The target is a mismatch-specific DNA glycosylase: MILQDLLQPNLDIVFCGTAVSKDSEKKGAYYAGAGNMFYPILHKIGLTPKQITPQNYTDLVHYNLGLTDLVKHTSGNDDVLNEQDFDVLEFKKKMIAYKPKMVCFNGKKAAATFFDTKTKYISYGLQPETIGETKLYVAPSTSGSARRFWDERYWRELKSVKE

The starting binder is an 82-residue helical minibinder: DDELFEEYTAEYEEVYDLFIEEYLRERGIDSAEVSELDTELIQAMTDAFRAYMKEQGVDVPSEIIKRFFKRYLLEDAREANQ

This is the structural model for those sequences.
């Protein structure tokens, strides 16, 4: 099951994960898994005036925030590699069309997939690469299962960078 | 079986990658130099990741975790050839 993109022109930040999680698919909402810090951290750093529930994720557009995932299809062989390249190209086309000020990858895996590299070569923070004029940023994954690797500083710095 | 693997992959492959990179880094091991013949290391990593996930309330079968690691090795080999 694929969640619909939450996109419109000229958003401040579009958040992009690798692919829809099982809990998010089941609940029909982005980042709906237990222990996911996405909605709490957006509120804590002041990007939303209150903590949005996963069921109300479409409200994010009112705060100039959007949502998508990088990989929209799943497969387990060499055809998967070609489909991933297609999905990355489609993602780039969307960002060129909608022109957000910034894309924030939620986790290194999403960024590594976009840059066609490994997570160990990805650094958190603002990236030197862009999509047109759209800035690219990588933040620690908000997944509860990744809590050991959580570093809130990169989420706090995200707000100051979005200028 | 493959359906189960894909479900675990969709949910946990990213956290697996982060865990293994930290595990190997802490021990000074270059992931490109790990062999499938390093069975004791592979078992230790499998046990460690499974224990970590159990603390999160998720039991990922060892067979699935070993498939994650095998996939991880093949991905490294491809990039080394580029």

The binder meets the site mainly through its first helix. Its V15, L18 and F19 gather around the target's F149, while its E22 pairs with the target's R148. Earlier in that helix, E7, E11 and E14 reach the target's K22, S21 and G107, respectively. From helix 2, Y52 contacts the target's S145 and R148.

All structures and changes in binding described here are computational predictions, not measurements.

## Design 1: E11Y, E14N, E22R

With E11Y, E14N and E22R in helix 1, the binder ranks far worse than the start. The model cannot place it reliably, so only the old contacts offer clues. E22R puts a positive charge where a salt bridge to the target's R148 used to be, a plausible cost, though the other mutations could also disturb packing at the target's S21 and G107.

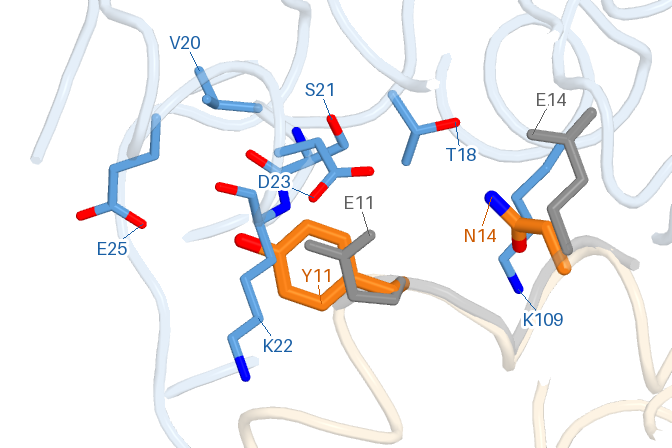
E14N and E11Y overlaid on the earlier pose, with old side chains gray, new ones orange and target residues, including S21, K22 and K109, blue. Only one of the repeated predictions is pictured each time, with dashes for its possible hydrogen bonds; only those that persist from model to model count as bonds in the text.

## Design 2: A10N, E79D

Adding A10N and E79D to the start gives a design that ranks better. In helix 1, A10 had no lasting contact, whereas the larger asparagine rests against the target's T18 and A19. Position 79, in helix 3, has no stable partner before or after. The binder also shifts, letting its E6 hydrogen-bond to the target's H73 but bringing its R71 near the similarly charged target K109. A10N looks the likelier contributor, and both mutations carry forward.

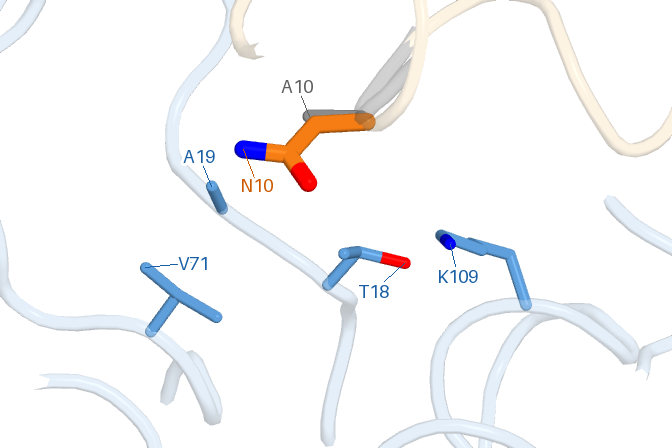
A10N beside target T18 and A19, with the old binder overlaid on the new pose.

## Design 3: E7N, F19Y, E22W

The combination of E7N, F19Y and E22W ranks worse than design 2. The binder's Y19 still lies against the target's F149, and W22 covers both R148 and F149. However, the salt bridges to the target's K22 and R148 disappear, along with the hydrogen bond to its H73. Aromatic packing seems a poor exchange for those polar interactions.

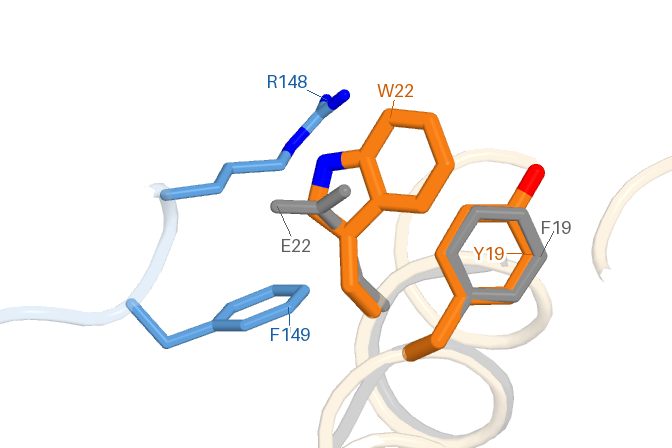
E22W and F19Y next to target R148 and F149.

## Design 4: Y52W, L74E

Y52W in helix 2 and L74E in helix 3 together rank worse than design 2. Tryptophan reaches the target's F149 as well as R148, but gives up tyrosine's hydrogen bond to the S145 backbone. Binder position 74 loses a glancing contact with the target's K118. As the binder moves, helix 3 gains polar contacts with the target's K120 and Y121, while helix 1 lets go of T18, A19 and H73. The losses apparently outweigh the gains.

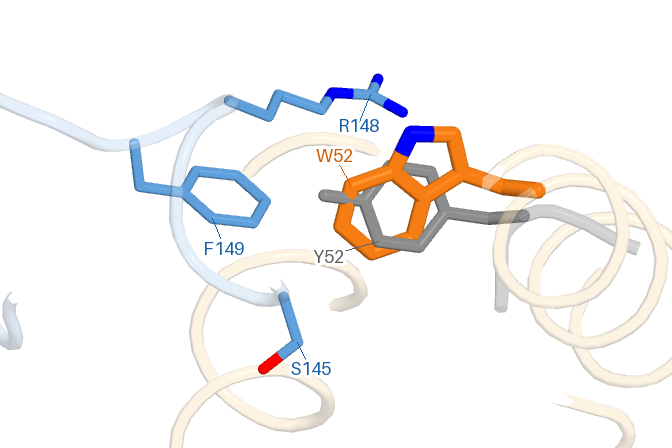
Y52W with target S145, R148 and F149.

## Design 5: E6Q, E13F, E21Q

This design carries E6Q, E13F and E21Q, and ranks worse than the best design so far. Q6 drops the hydrogen bond to the target's H73, and F13 merely brushes the target's T119, where E13 formed a salt bridge with K109. Position 21 grazes the target's K120 either way, but the binder's Y72 stops packing there. Removing acids beside a lysine-rich surface probably hurts.

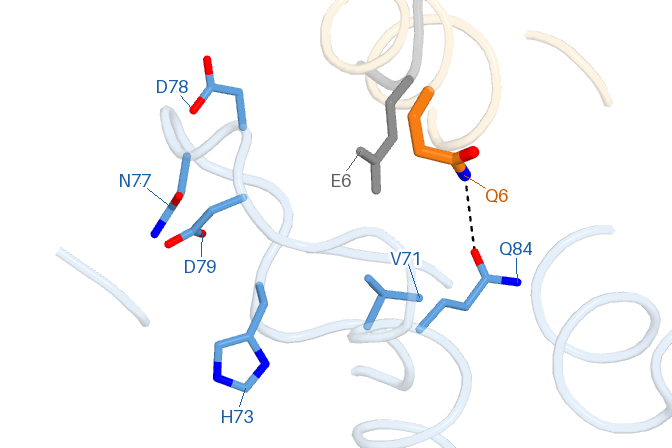
E6Q near target H73, N77 and D78.

## Design 6: E6D, E7M, D76I

E6D, E7M and D76I leave the binder ranking far worse than design 2, and no dependable binding geometry emerges. A shorter acid at position 6 may fall short of the target's H73, and methionine cannot form E7's salt bridge with the target's K22. D76I removes a charge near the target's acidic D116, but any relief is not enough.

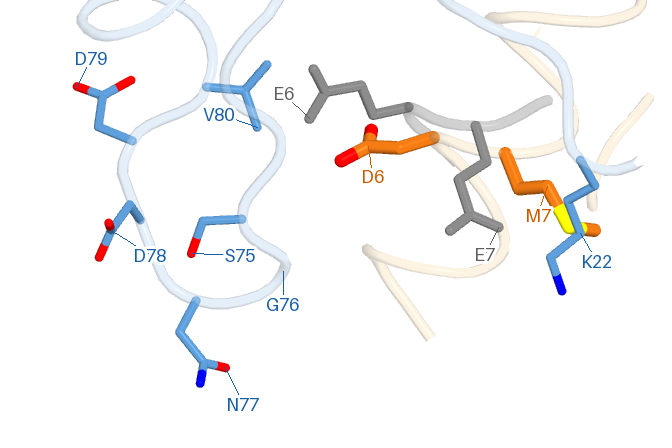
E6D and E7M near target K22, N77 and D78.

## Design 7: N10S, D76S

Introducing two serines, N10S and D76S, ranks worse than design 2. In helix 3, S76 trades an unfavorable approach to the target's D116 for a hydrogen bond to its K120, which looks useful. But the small S10 no longer reaches the target's T18 and A19, and in the shifted pose the binder's E6 and Y72 lose hydrogen bonds. Those losses may mask a local gain.

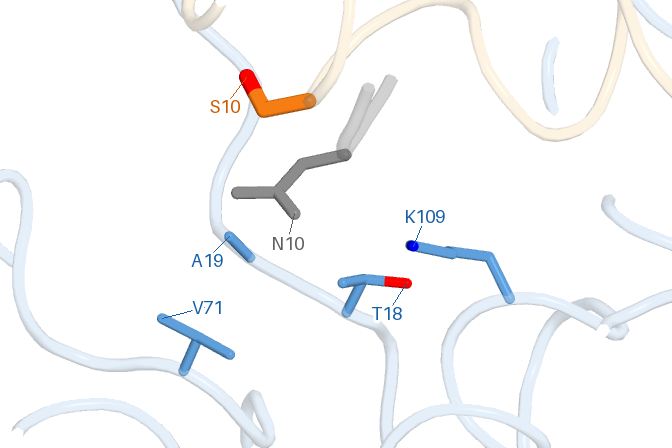
N10S beside target T18 and A19.

## Design 8: E14L, E22A, R71K

Next come E14L, E22A and R71K, which rank far worse than the best design so far. The new pose is too uncertain to interpret. In design 2, E14 hydrogen-bonds to the target backbone at K108 and K109, something a leucine side chain cannot do. Alanine likewise cannot replace E22's salt bridge to the target's R148. R71K keeps its charge and seems milder, although it is not tested alone.

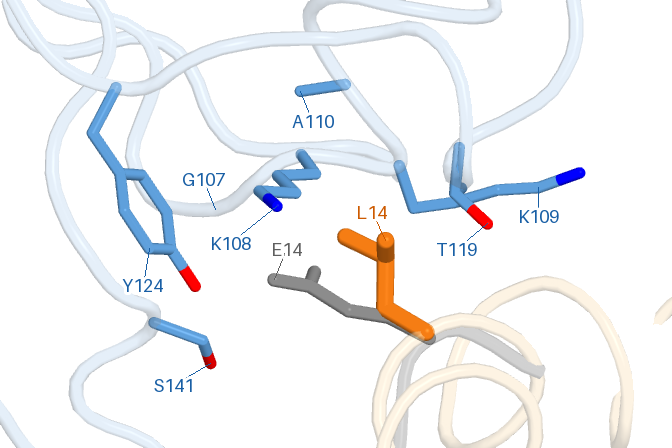
E14L overlaid on the earlier pose, near target G107, K108 and K109.

## Design 9: E11K, Q82F

Pairing E11K with Q82F ranks far worse than design 2, with no trustworthy placement on the target. E11 lay against the target's S21, while Q82, at the binder's tail, had no persistent partner. These modest contacts do not explain so large a drop.

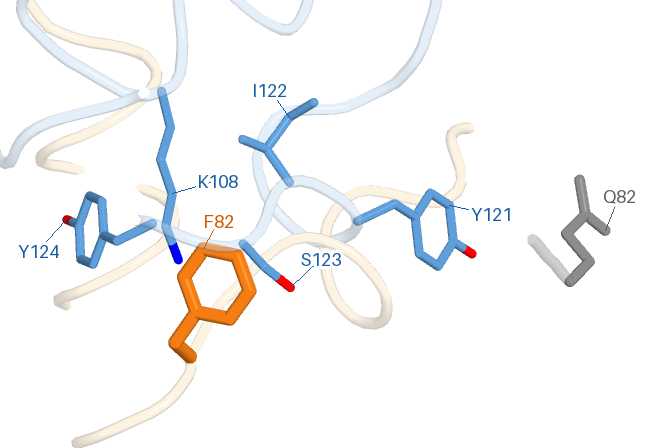
Q82F overlaid on the earlier pose, near target K108, Y121 and Y124.

## Design 10: E3Q, E13D, D79E

The binder ranks worse than design 2 when given E3Q, E13D and D79E. Q3 removes a repulsion with the target's D78, but E79 introduces one with its D116. D13 keeps the salt bridge to the target's K109, yet helix 1 loses its hold on T18, A19 and H73. Even conservative substitutions appear able to unsettle contacts elsewhere.

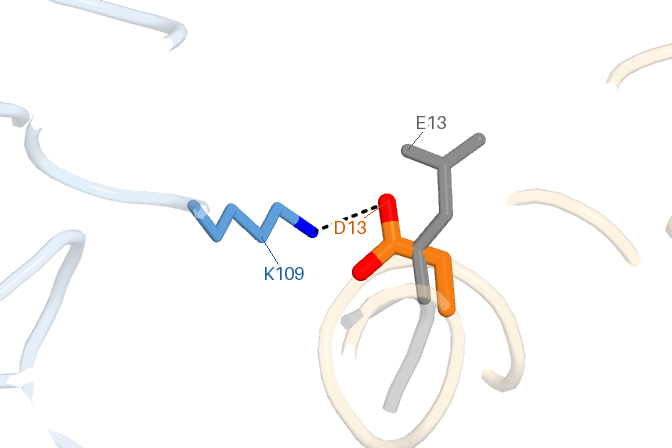
E13D beside target K109.

## Design 11: D17N, Q56D, E75R

D17N, Q56D and E75R, one in each helix, rank far worse than the best design so far. The model finds no convincing pose. D17 hydrogen-bonded to the target's T119, and neutral asparagine may do so less well. Q56 only skimmed the target's G144. E75 sat by the target's K118 and Y121, where arginine could be repelled by the lysine.

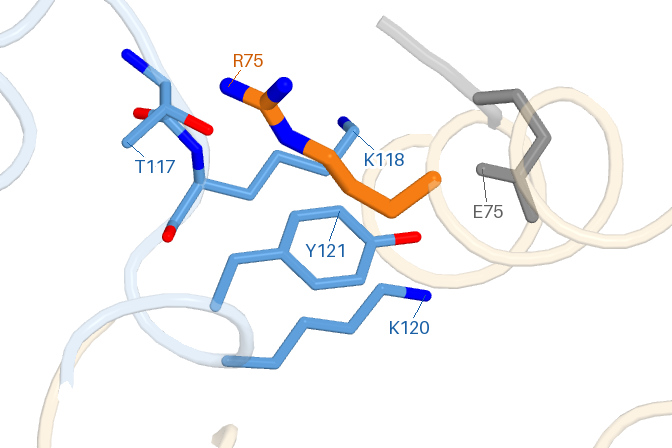
E75R overlaid on the earlier pose, near target K118, K120 and Y121.

## Design 12: D17M, Y52W, D79M

With D17M, Y52W and D79M, the design ranks far worse than design 2, and its position on the target is unresolved. The replaced D17 and Y52 hydrogen-bonded to the target's T119 and S145, while the binder's D79 had no regular contact. Position 17 also changed in design 11, which hints that its aspartate matters.

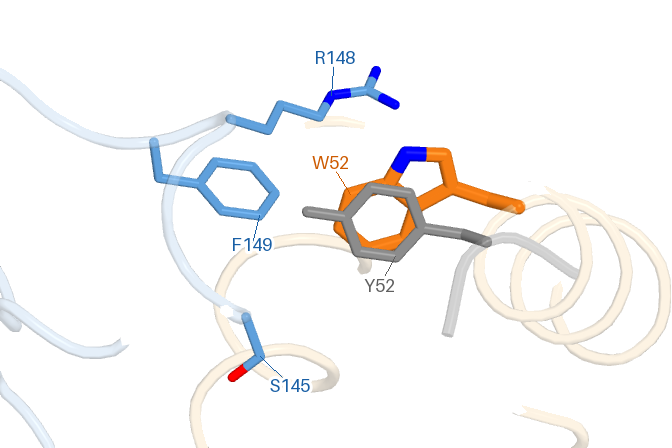
Y52W shown with target S145, R148 and F149.

## Design 13: E6A, Y52L, D76H

Combining E6A, Y52L and D76H ranks worse than design 2. A6 cannot hydrogen-bond to the target's H73, and L52 stays against the target's R148 but loses the bond to S145. H76 settles against the target's K118 and K120, while the binder shifts and its N10 leaves T18 and A19. The new packing seems insufficient compensation.

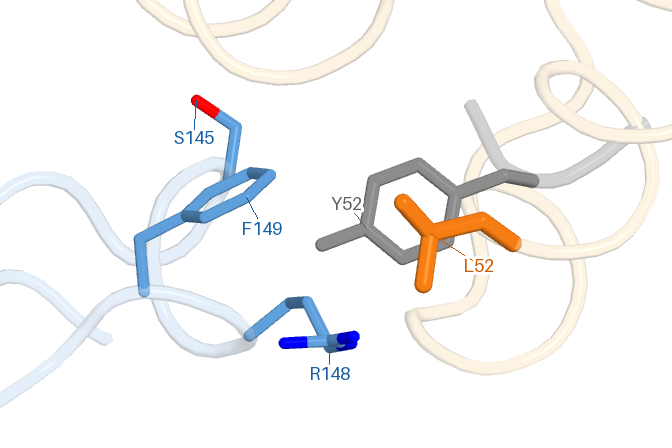
Y52L near target S145, R148 and F149.

## Design 14: Y16M, Y52W, D76S

Together, Y16M, Y52W and D76S rank better than design 2. W52 lies against the target's R148 and F149, and S76 replaces a repulsion near the target's D116 with a hydrogen bond to K120. Position 16 has no stable target contact as either residue.

The binder also repositions. Its E6, E7 and N10 release the target's H73, K22 and T18, while E13 gains packing on the target's K109 and T119, and D17 bonds to the K120 backbone. Y52W and D76S have each appeared in designs that rank worse, so their value seems to depend on the accompanying mutations. All three carry forward.

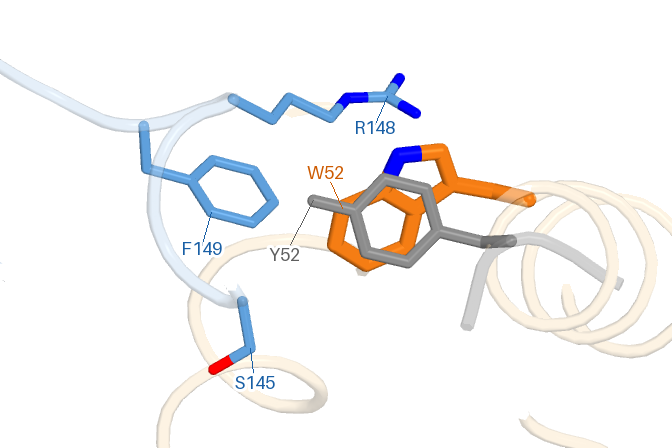
Y52W alongside target S145, R148 and F149.

## Design 15: T9Y, E11R, S62E

Building on design 14 with T9Y, E11R and S62E produces a binder that ranks better, so all three stay. Y9 gains only a light touch on the target's K118, and positions 11 and 62 have no sustained contact before or after. The binder's E13 exchanges packing on the target's K109 for a hydrogen bond to the T119 backbone, a possible source of the gain. E11 has already left the target's S21, which may be why it can now be replaced.

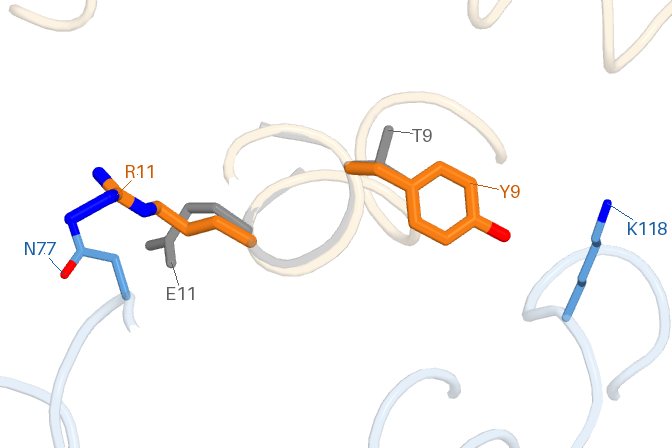
T9Y and E11R with target N77 and K118.

## Design 16: D30E, L37N, R71E

Adding D30E, L37N and R71E ranks better than design 15, and the mutations are kept. Positions 30 and 37 are loop residues with no consistent target contact. In helix 3, R71 sat close to the target's positive K118. Glutamate forms no lasting contact there, so the benefit plausibly comes from removing repulsion.

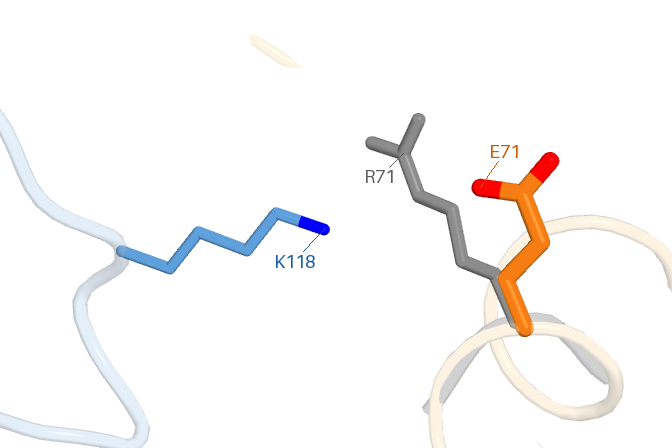
R71E near target K118.

## What this target wants

Design 16 is the best overall and ranks far better than the start: DDELFEEYYNRYEEVMDLFIEEYLRERGIESAEVSENDTELIQAMTDAFRAWMKEQGVDVPEEIIKRFFKEYLLESARDANQ

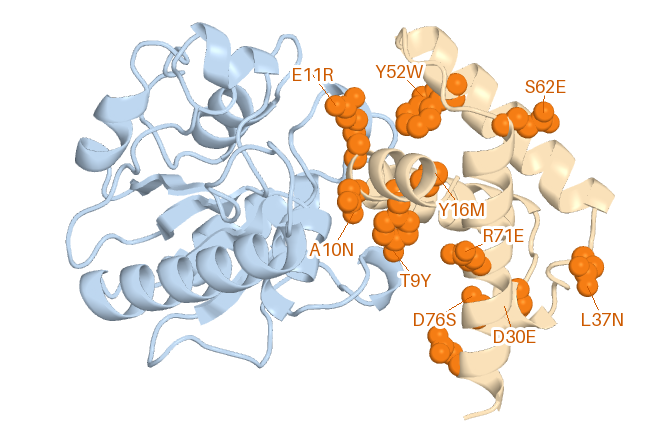
The final complex, with the target pale blue, the binder pale orange and side chains that differ from the start as orange spheres.

The predictions favor a hydrophobic patch around the target's A146, R148 and F149, supplied by the binder's V15, L18, F19 and W52. At its edge, they favor an acid at position 22 to pair with R148.

They also favor acids along the middle of helix 1. E13 engages the target's K109 and T119, E14 bonds to the K108 and K109 backbone, and D17 holds T119 and K120. Helix 3 complements the same basic surface: aromatic Y72 and small, polar S76 meet the target's K120, E75 forms salt bridges with K118 and K120, and D79 bonds to Y121.

Designs that remove the acid at binder position 13, 14, 17, 22 or 75 all rank worse, though always alongside other mutations. Contacts from E6 and E7 appear dispensable once the binder shifts. For predicted binding, keep the central acids and the hydrophobic patch, and avoid placing positive charges beside the target's lysines or negative ones beside its D116.